# Side-chain replacements in a minibinder against a YopX domain protein

The starting design was a helical minibinder of 71 residues, and modelling could not say reliably where it sat on its target, a YopX protein domain-containing protein from Bacteroidota.

The target sequence, possibly a single domain of that protein: MRVKCKYCDVDLTDDLKEVQAPRQLKEVDGEDFIDRGQFFISDGEYYSGTKNQIIINKDDLRNSKNHPDLSRLNGCCGLDGLDGLNKVCVNGHEIGTEKSDCWIAHSIIFDNEKIKIE

The starting design: QTKEEKLMEAIKFLRDAEKEGKDIFSKEVKEELREVMKELGFSEEQIEEFFKNPKYSMKDYVRALKKVLKI

Computed backbone of the complex, before any changes:
């Protein structure tokens, strides 16, 4: 599965494989939630309010940058993702939320309405 | 509300207060946080335990919140 920007079709990831066993996920502060090369369809349990959203390792996100609205880039030791979408594609289209603060497991959570799957 | 939601809302309050130029270690912000914690459903015992120890950083706030929520 590959994720693309819905509006400009730029690749946001390489090919990713679905998590084979949910216990492979790490719910440990400051560590990657999911390994590189994988995706998970959120069950809404660890990241509240994200049920059915595609979650990836933050280092798998390509052709992207931080949102230009600095008020979305808050956090203590990283991005807390509490102020709306904070990642855009290289052409400036909103795509999702990075969570990379030191008090939560790290990931990228796509907005399913802003992306498409191939 | 789940424990994780309570944590995130409390952190959001503190960070928003800081963005407004408030001193998050002041008596005023601590009293506001106490009320926010009540509204979020922290027990009186959790709130008392949370405020027992001084906070010197946002990281101290997060640790104390996680402790009383048993996260």
């Amino acid at each position: 599965m590959r994720v693309k920007c819905k509006y400009c079709d730029v690749d946001l990831t390489d090919d990713l494989k679905e998590v084979q066993a949910p216990r492979q996920l790490k719910e440990v502060d400051g560590e990657d939630f999911i390994d590189r090369g994988q995706f998970f369809i959120s069950d809404g349990e660890y990241y509240s309010g994200t049920k059915n959203q595609i979650i990836i390792n933050k280092d798998d996100l390509r052709n992207s940058k931080n949102h230009p609205d600095l008020s979305r880039l808050n956090g203590c030791c990283g991005l807390d993702g509490l102020d709306g979408l904070n990642k855009v594609c290289v052409n400036g289209h909103e795509i999702g939320t990075e969570k990379s603060d030191c008090w939560i497991a790290h990931s990228i959570i796509f907005d399913n309405e802003k992306i498409k799957i191939e | 509300q789940t424990k994780e939601e309570k944590l995130m809302e409390a952190i959001k309050f503190l960070r928003d207060a800081e963005k407004e130029g408030k001193d998050i270690f002041s008596k005023e912000v601590k009293e506001e946080l106490r009320e926010v914690m009540k509204e979020l459903g922290f027990s009186e015992e959790q709130i008392e335990e949370f405020f027992k120890n001084p906070k010197y950083s946002m990281k101290d706030y997060v640790r104390a919140l996680k402790k009383v929520l048993k996260i």

All structures here were predicted, and each verdict on binding came from scoring their interfaces, not from measurement.

## Mutant 1: I11Y

The first replacement put tyrosine at position 11 in the binder's first helix, where the isoleucine had no assignable contacts. The mutant was predicted to bind better than the start and became the working design. Y11 donated or accepted a hydrogen bond with target D80 and lay against D80, L82 and W103. Its broad ring and polar tip probably helped settle the helix on this partly hydrophobic, partly acidic surface.

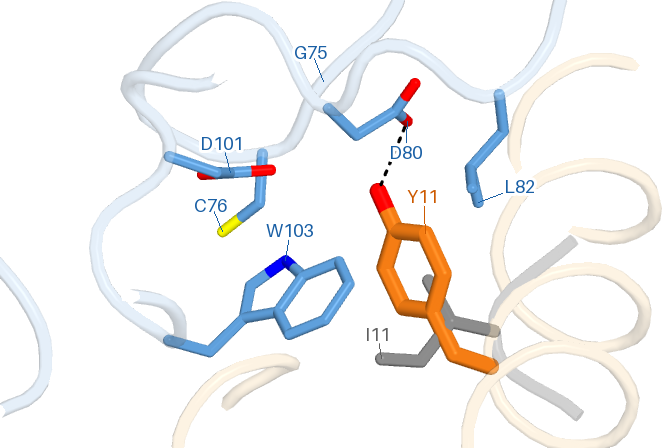
I11Y near target D80, L82 and W103, with the old side chain gray, the new one orange and target residues blue. The close-ups each come from a single predicted structure, whose polar contacts are dashed; only those that persist from model to model count as bonds in the text.

## Mutant 2: E4Y and L14I

In the same helix, E4 touched target S48, while L14 had no consistent partner on the target. With E4Y and L14I, the mutant scored above the working design, and both replacements were kept. Y4 rested against target Y46, I14 still made no lasting contact, and binder E5 gained a hydrogen bond to target S48. Aromatic packing was a plausible cause, although neither replacement was tested alone.

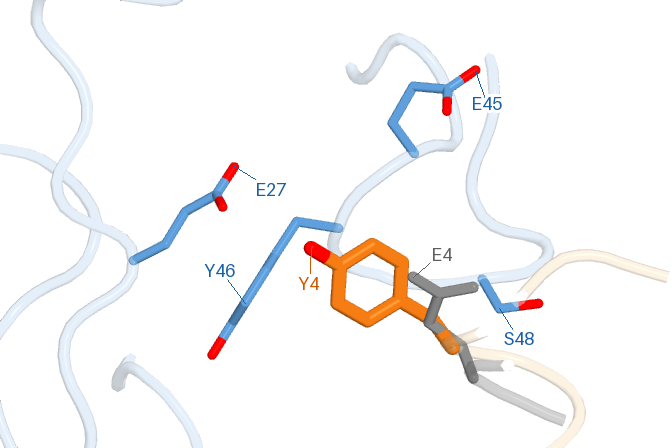
E4Y with target E27, E45, Y46 and S48.

## Mutant 3: R15E

Binder R15, further along helix 1, touched target N74 and formed salt bridges with D80 and D83. Replacing it with glutamate gave a mutant that was predicted to bind far worse, so arginine stayed. The binder could no longer be placed reliably, probably because a negative charge was repelled by the two aspartates that had attracted the arginine.

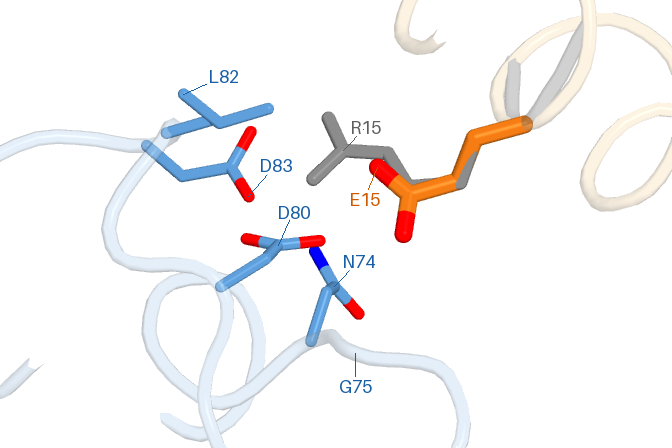
R15E laid onto the earlier design's pose, near target N74, D80 and D83.

## Mutant 4: M8F and V62P

Phenylalanine replaced M8, which lay against target S48 and L82, and proline replaced V62, which touched target W103 from helix 4. This mutant scored far above the working design and took its place.

F8 nestled among target L82, W103 and I104, and P62 kept the contact with W103. Binder K12 now touched target L82, while binder D16 came near the like charge of target D83. Y11 lost its hold on target D80, and E5 traded its hydrogen bond to target S48 for simple contact. The rigid ring may have filled the hydrophobic patch better than methionine, but its contribution could not be separated from the proline's.

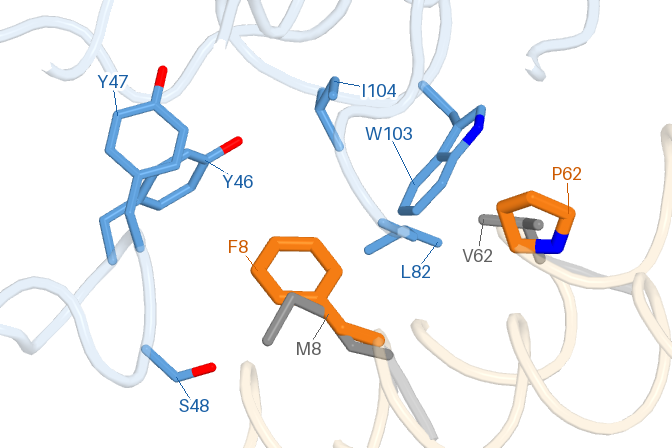
M8F and V62P with target S48, L82, W103 and I104.

## Mutant 5: E5N and R15T

E5N changed the residue resting on target S48, and R15T changed the one that engaged target N74, D80 and D83. Predicted binding was far worse, and neither replacement was kept. No dependable pose remained. A short, neutral threonine could not supply the salt bridges, a likely explanation, though N5 may also have mattered.

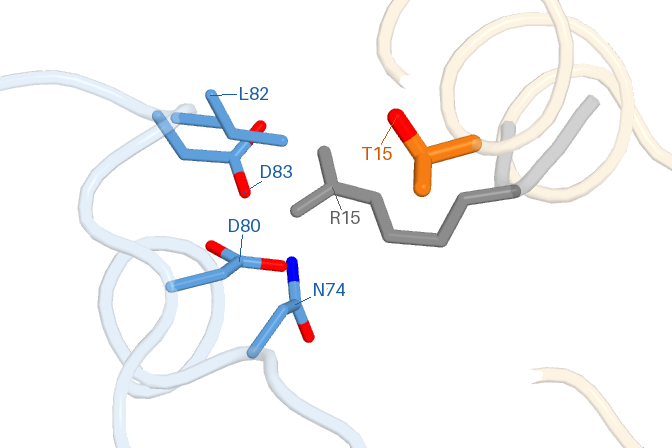
R15T beside target N74, D80, L82 and D83.

## Mutant 6: E5D

E5, still touching target S48, was next shortened by one methylene group to aspartate. The mutant scored above the working design and was carried forward. D5 hydrogen-bonded to both the side chain and the backbone of S48. Binder T2 gained contact with target E45 and a hydrogen bond to the backbone of target Y46, and Y4 settled against target E27. Since the charge was unchanged, the shorter reach probably suited the local geometry.

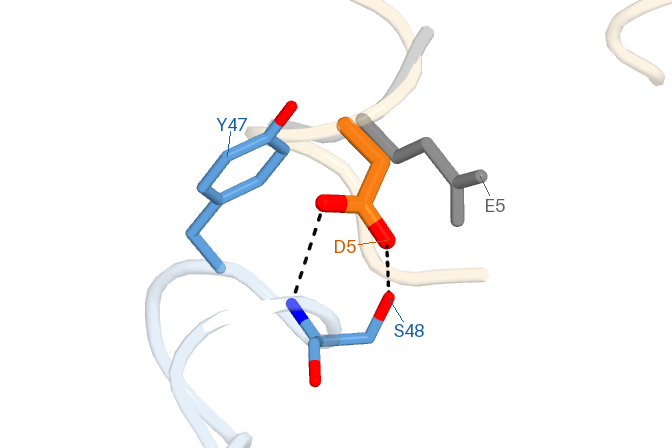
E5D with target Y47 and S48.

## Mutant 7: L7I

L7 in helix 1 leaned on target W103 and was exchanged for its isomer, isoleucine. The result was predicted to bind worse and was set aside. I7 only grazed W103, and Y4 lost its hydrogen bond and packing with target E27, although T2 gained contact with target Y46. Branching closer to the backbone probably left less of the side chain within reach of the tryptophan.

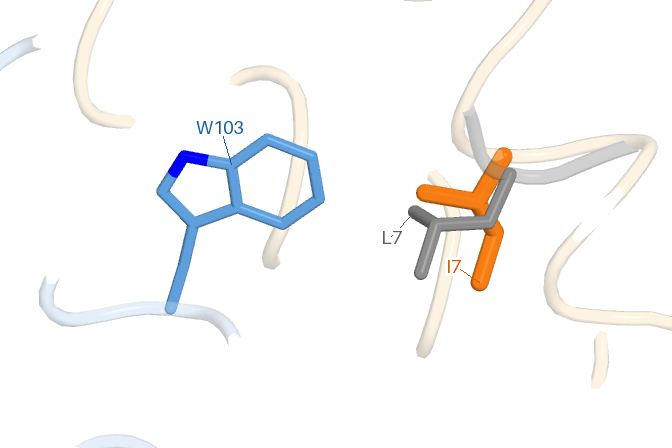
L7I next to target W103.

## Mutant 8: Y4F

Y4 lay against target E27 and Y46 and hydrogen-bonded to E27. Y4F, which removed its hydroxyl, scored about level with the working design, and tyrosine was retained. F4 touched target E27, Y46 and Y47, suggesting that the ring mattered more than the hydrogen bond, or that new packing made up for its loss.

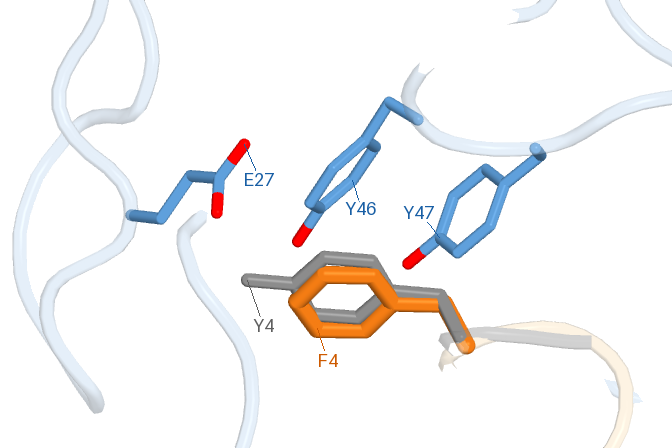
Y4F with target E27, Y46 and Y47.

## Mutant 9: R15E

R15E was now made in the design carrying D5, F8 and P62, where the arginine still touched target N74 and paired with D80 and D83. The mutant scored far below the working design and was dropped. Its position on the target was uncertain, so the gains elsewhere apparently could not offset the reversed charge.

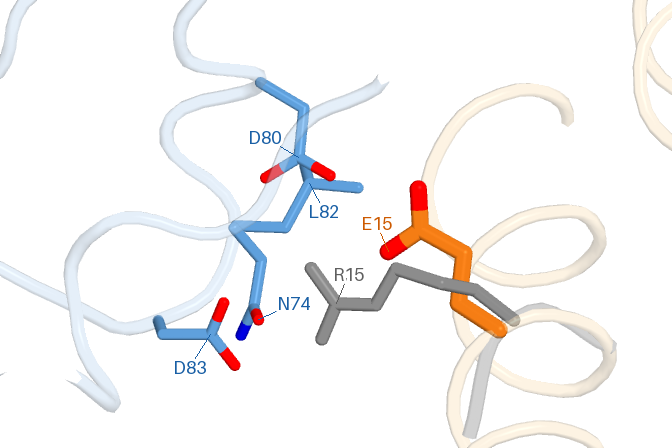
R15E superimposed on the earlier design's pose, with target N74, D80, L82 and D83.

## Mutant 10: D5L and R15L

Leucine replaced both D5, the hydrogen-bonding partner of target S48, and R15, the partner of target D80 and D83. The pair was predicted to bind far worse and was discarded. No reliable arrangement of the complex emerged. Leucine could form neither side-chain hydrogen bonds nor salt bridges, and either loss may have contributed.

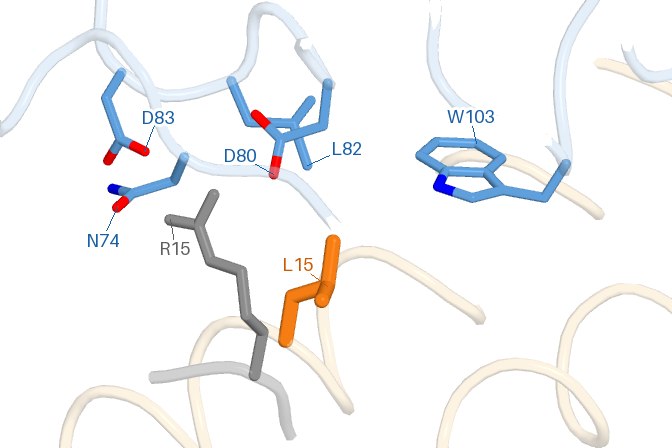
R15L near target N74, D80, D83 and W103.

## Mutant 11: L7F

L7F put an aromatic ring where leucine met target W103. It scored below the working design, which kept L7. F7 still touched W103, but binder T2 lost contact with target E45. The larger side chain may have nudged the helix, though the contacts offered little explanation.

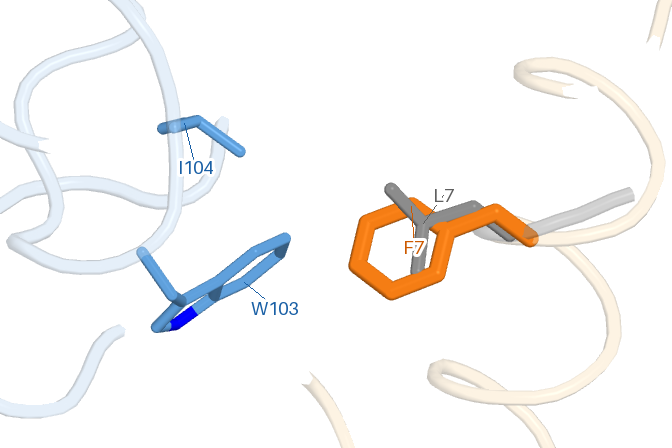
L7F with target W103 and I104.

## Mutant 12: Y11A and R15E

Y11, lying against target L82 and W103, became alanine, while R15, paired with target D80 and D83, became glutamate. Binding was predicted to be far worse, and the working design stood. The mutant had no trustworthy pose. Because R15E alone had done the same, this revealed little about alanine at position 11.

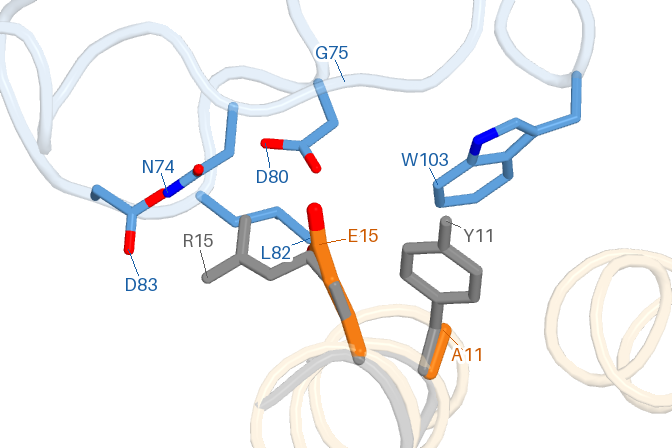
Y11A and R15E laid onto the earlier design's pose, with target D80, L82, D83 and W103.

## Mutant 13: Y4K and L7F

Lysine replaced Y4, beside target E27 and Y46, and phenylalanine replaced L7, beside target W103. The mutant scored far below the working design and was not kept. K4 formed a salt bridge with E27 and touched Y46, and F7 still met W103. However, T2 lost its contacts with target E45 and Y46, and D5 lost its bond to the backbone of target S48. The drop exceeded that of L7F alone, suggesting that a salt bridge was a poor substitute for the ring at position 4.

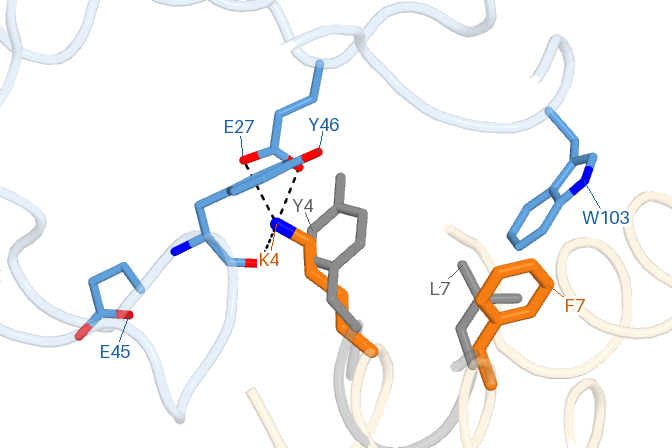
Y4K and L7F with target E27, E45, Y46 and W103.

## Mutant 14: L7Q

The leucine against target W103 was next replaced by polar glutamine. Predicted binding was essentially unchanged, and L7 stayed. Q7 kept the W103 contact and T2 gained packing with target Y46, while binder K66 lost its hydrogen bond to the W103 backbone. Taken with L7I and L7F, this suggested that shape mattered more here than hydrophobicity, since leucine and glutamine shared a moderate size and an unbranched beta carbon.

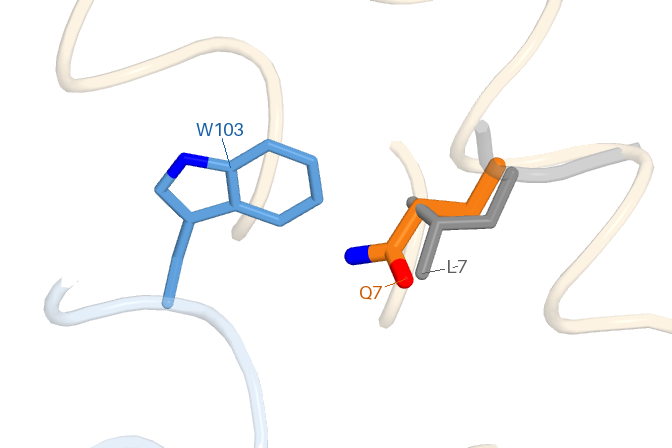
L7Q beside target W103.

## Mutant 15: D5E and K66E

Glutamate replaced both D5, hydrogen-bonded to target S48, and K66 in helix 4. That lysine formed a salt bridge with target D29, lay along target W103 and hydrogen-bonded to its backbone. The mutant was predicted to bind far worse and was rejected.

E5 merely touched S48, and E66 sat near the like charge of D29. The bond from T2 to target Y46 disappeared, as did the packing of Y4 with target E27 and of F8 with target Y47. Repulsion probably added to the cost of undoing E5D, but K66E was not tested alone.

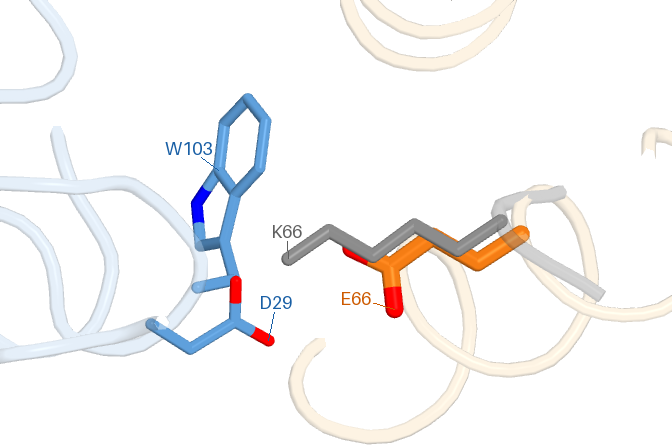
K66E with target D29 and W103.

## Mutant 16: Y11V

Valine replaced Y11, whose ring spanned target L82 and W103. This mutant scored below the working design, so tyrosine remained. V11 reached only W103. F8 gained contact with target K99, but T2 let go of target E45 and Y46, and D5 lost its bond to the backbone of target S48. Like the original isoleucine, valine was probably too small to cover the patch.

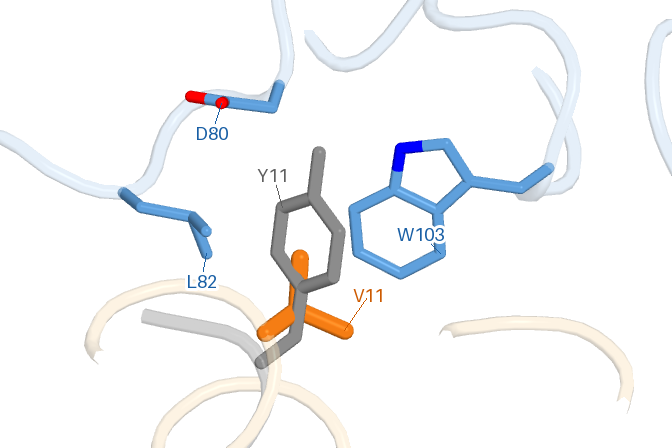
Y11V near target D80, L82 and W103.

## The final design: E4Y, E5D, M8F, I11Y, L14I and V62P

Mutant 6 was the best overall. It was predicted to bind far better than the start, with a confidently modelled interface.

Its sequence: QTKYDKLFEAYKFIRDAEKEGKDIFSKEVKEELREVMKELGFSEEQIEEFFKNPKYSMKDYPRALKKVLKI

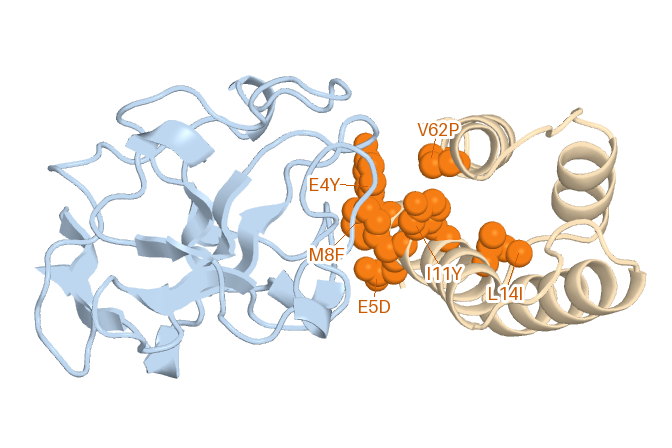
The whole final complex, with the target pale blue, the binder pale orange and side chains that differ from the start as orange spheres.

## What the predictions favored

Helix 1 carried most of the interface. At its center, the predictions favored aromatic side chains against target L82 and W103, namely Y11 and F8, although F8 arrived together with P62. They consistently favored arginine at position 15, facing target D80 and D83, and every mutant lacking it lost its defined pose.

Near the binder's N-terminus, they favored a ring at position 4 against target Y46, a short aspartate at position 5 to hydrogen-bond with target S48, and leucine or glutamine at position 7. From helix 4, P62 and K66 also met target W103, with the lysine complementing target D29.

The changes to avoid were acidic residues at position 15 and probably 66, smaller beta-branched residues at 11, beta-branched or bulky ones at 7, and probably lysine at 4.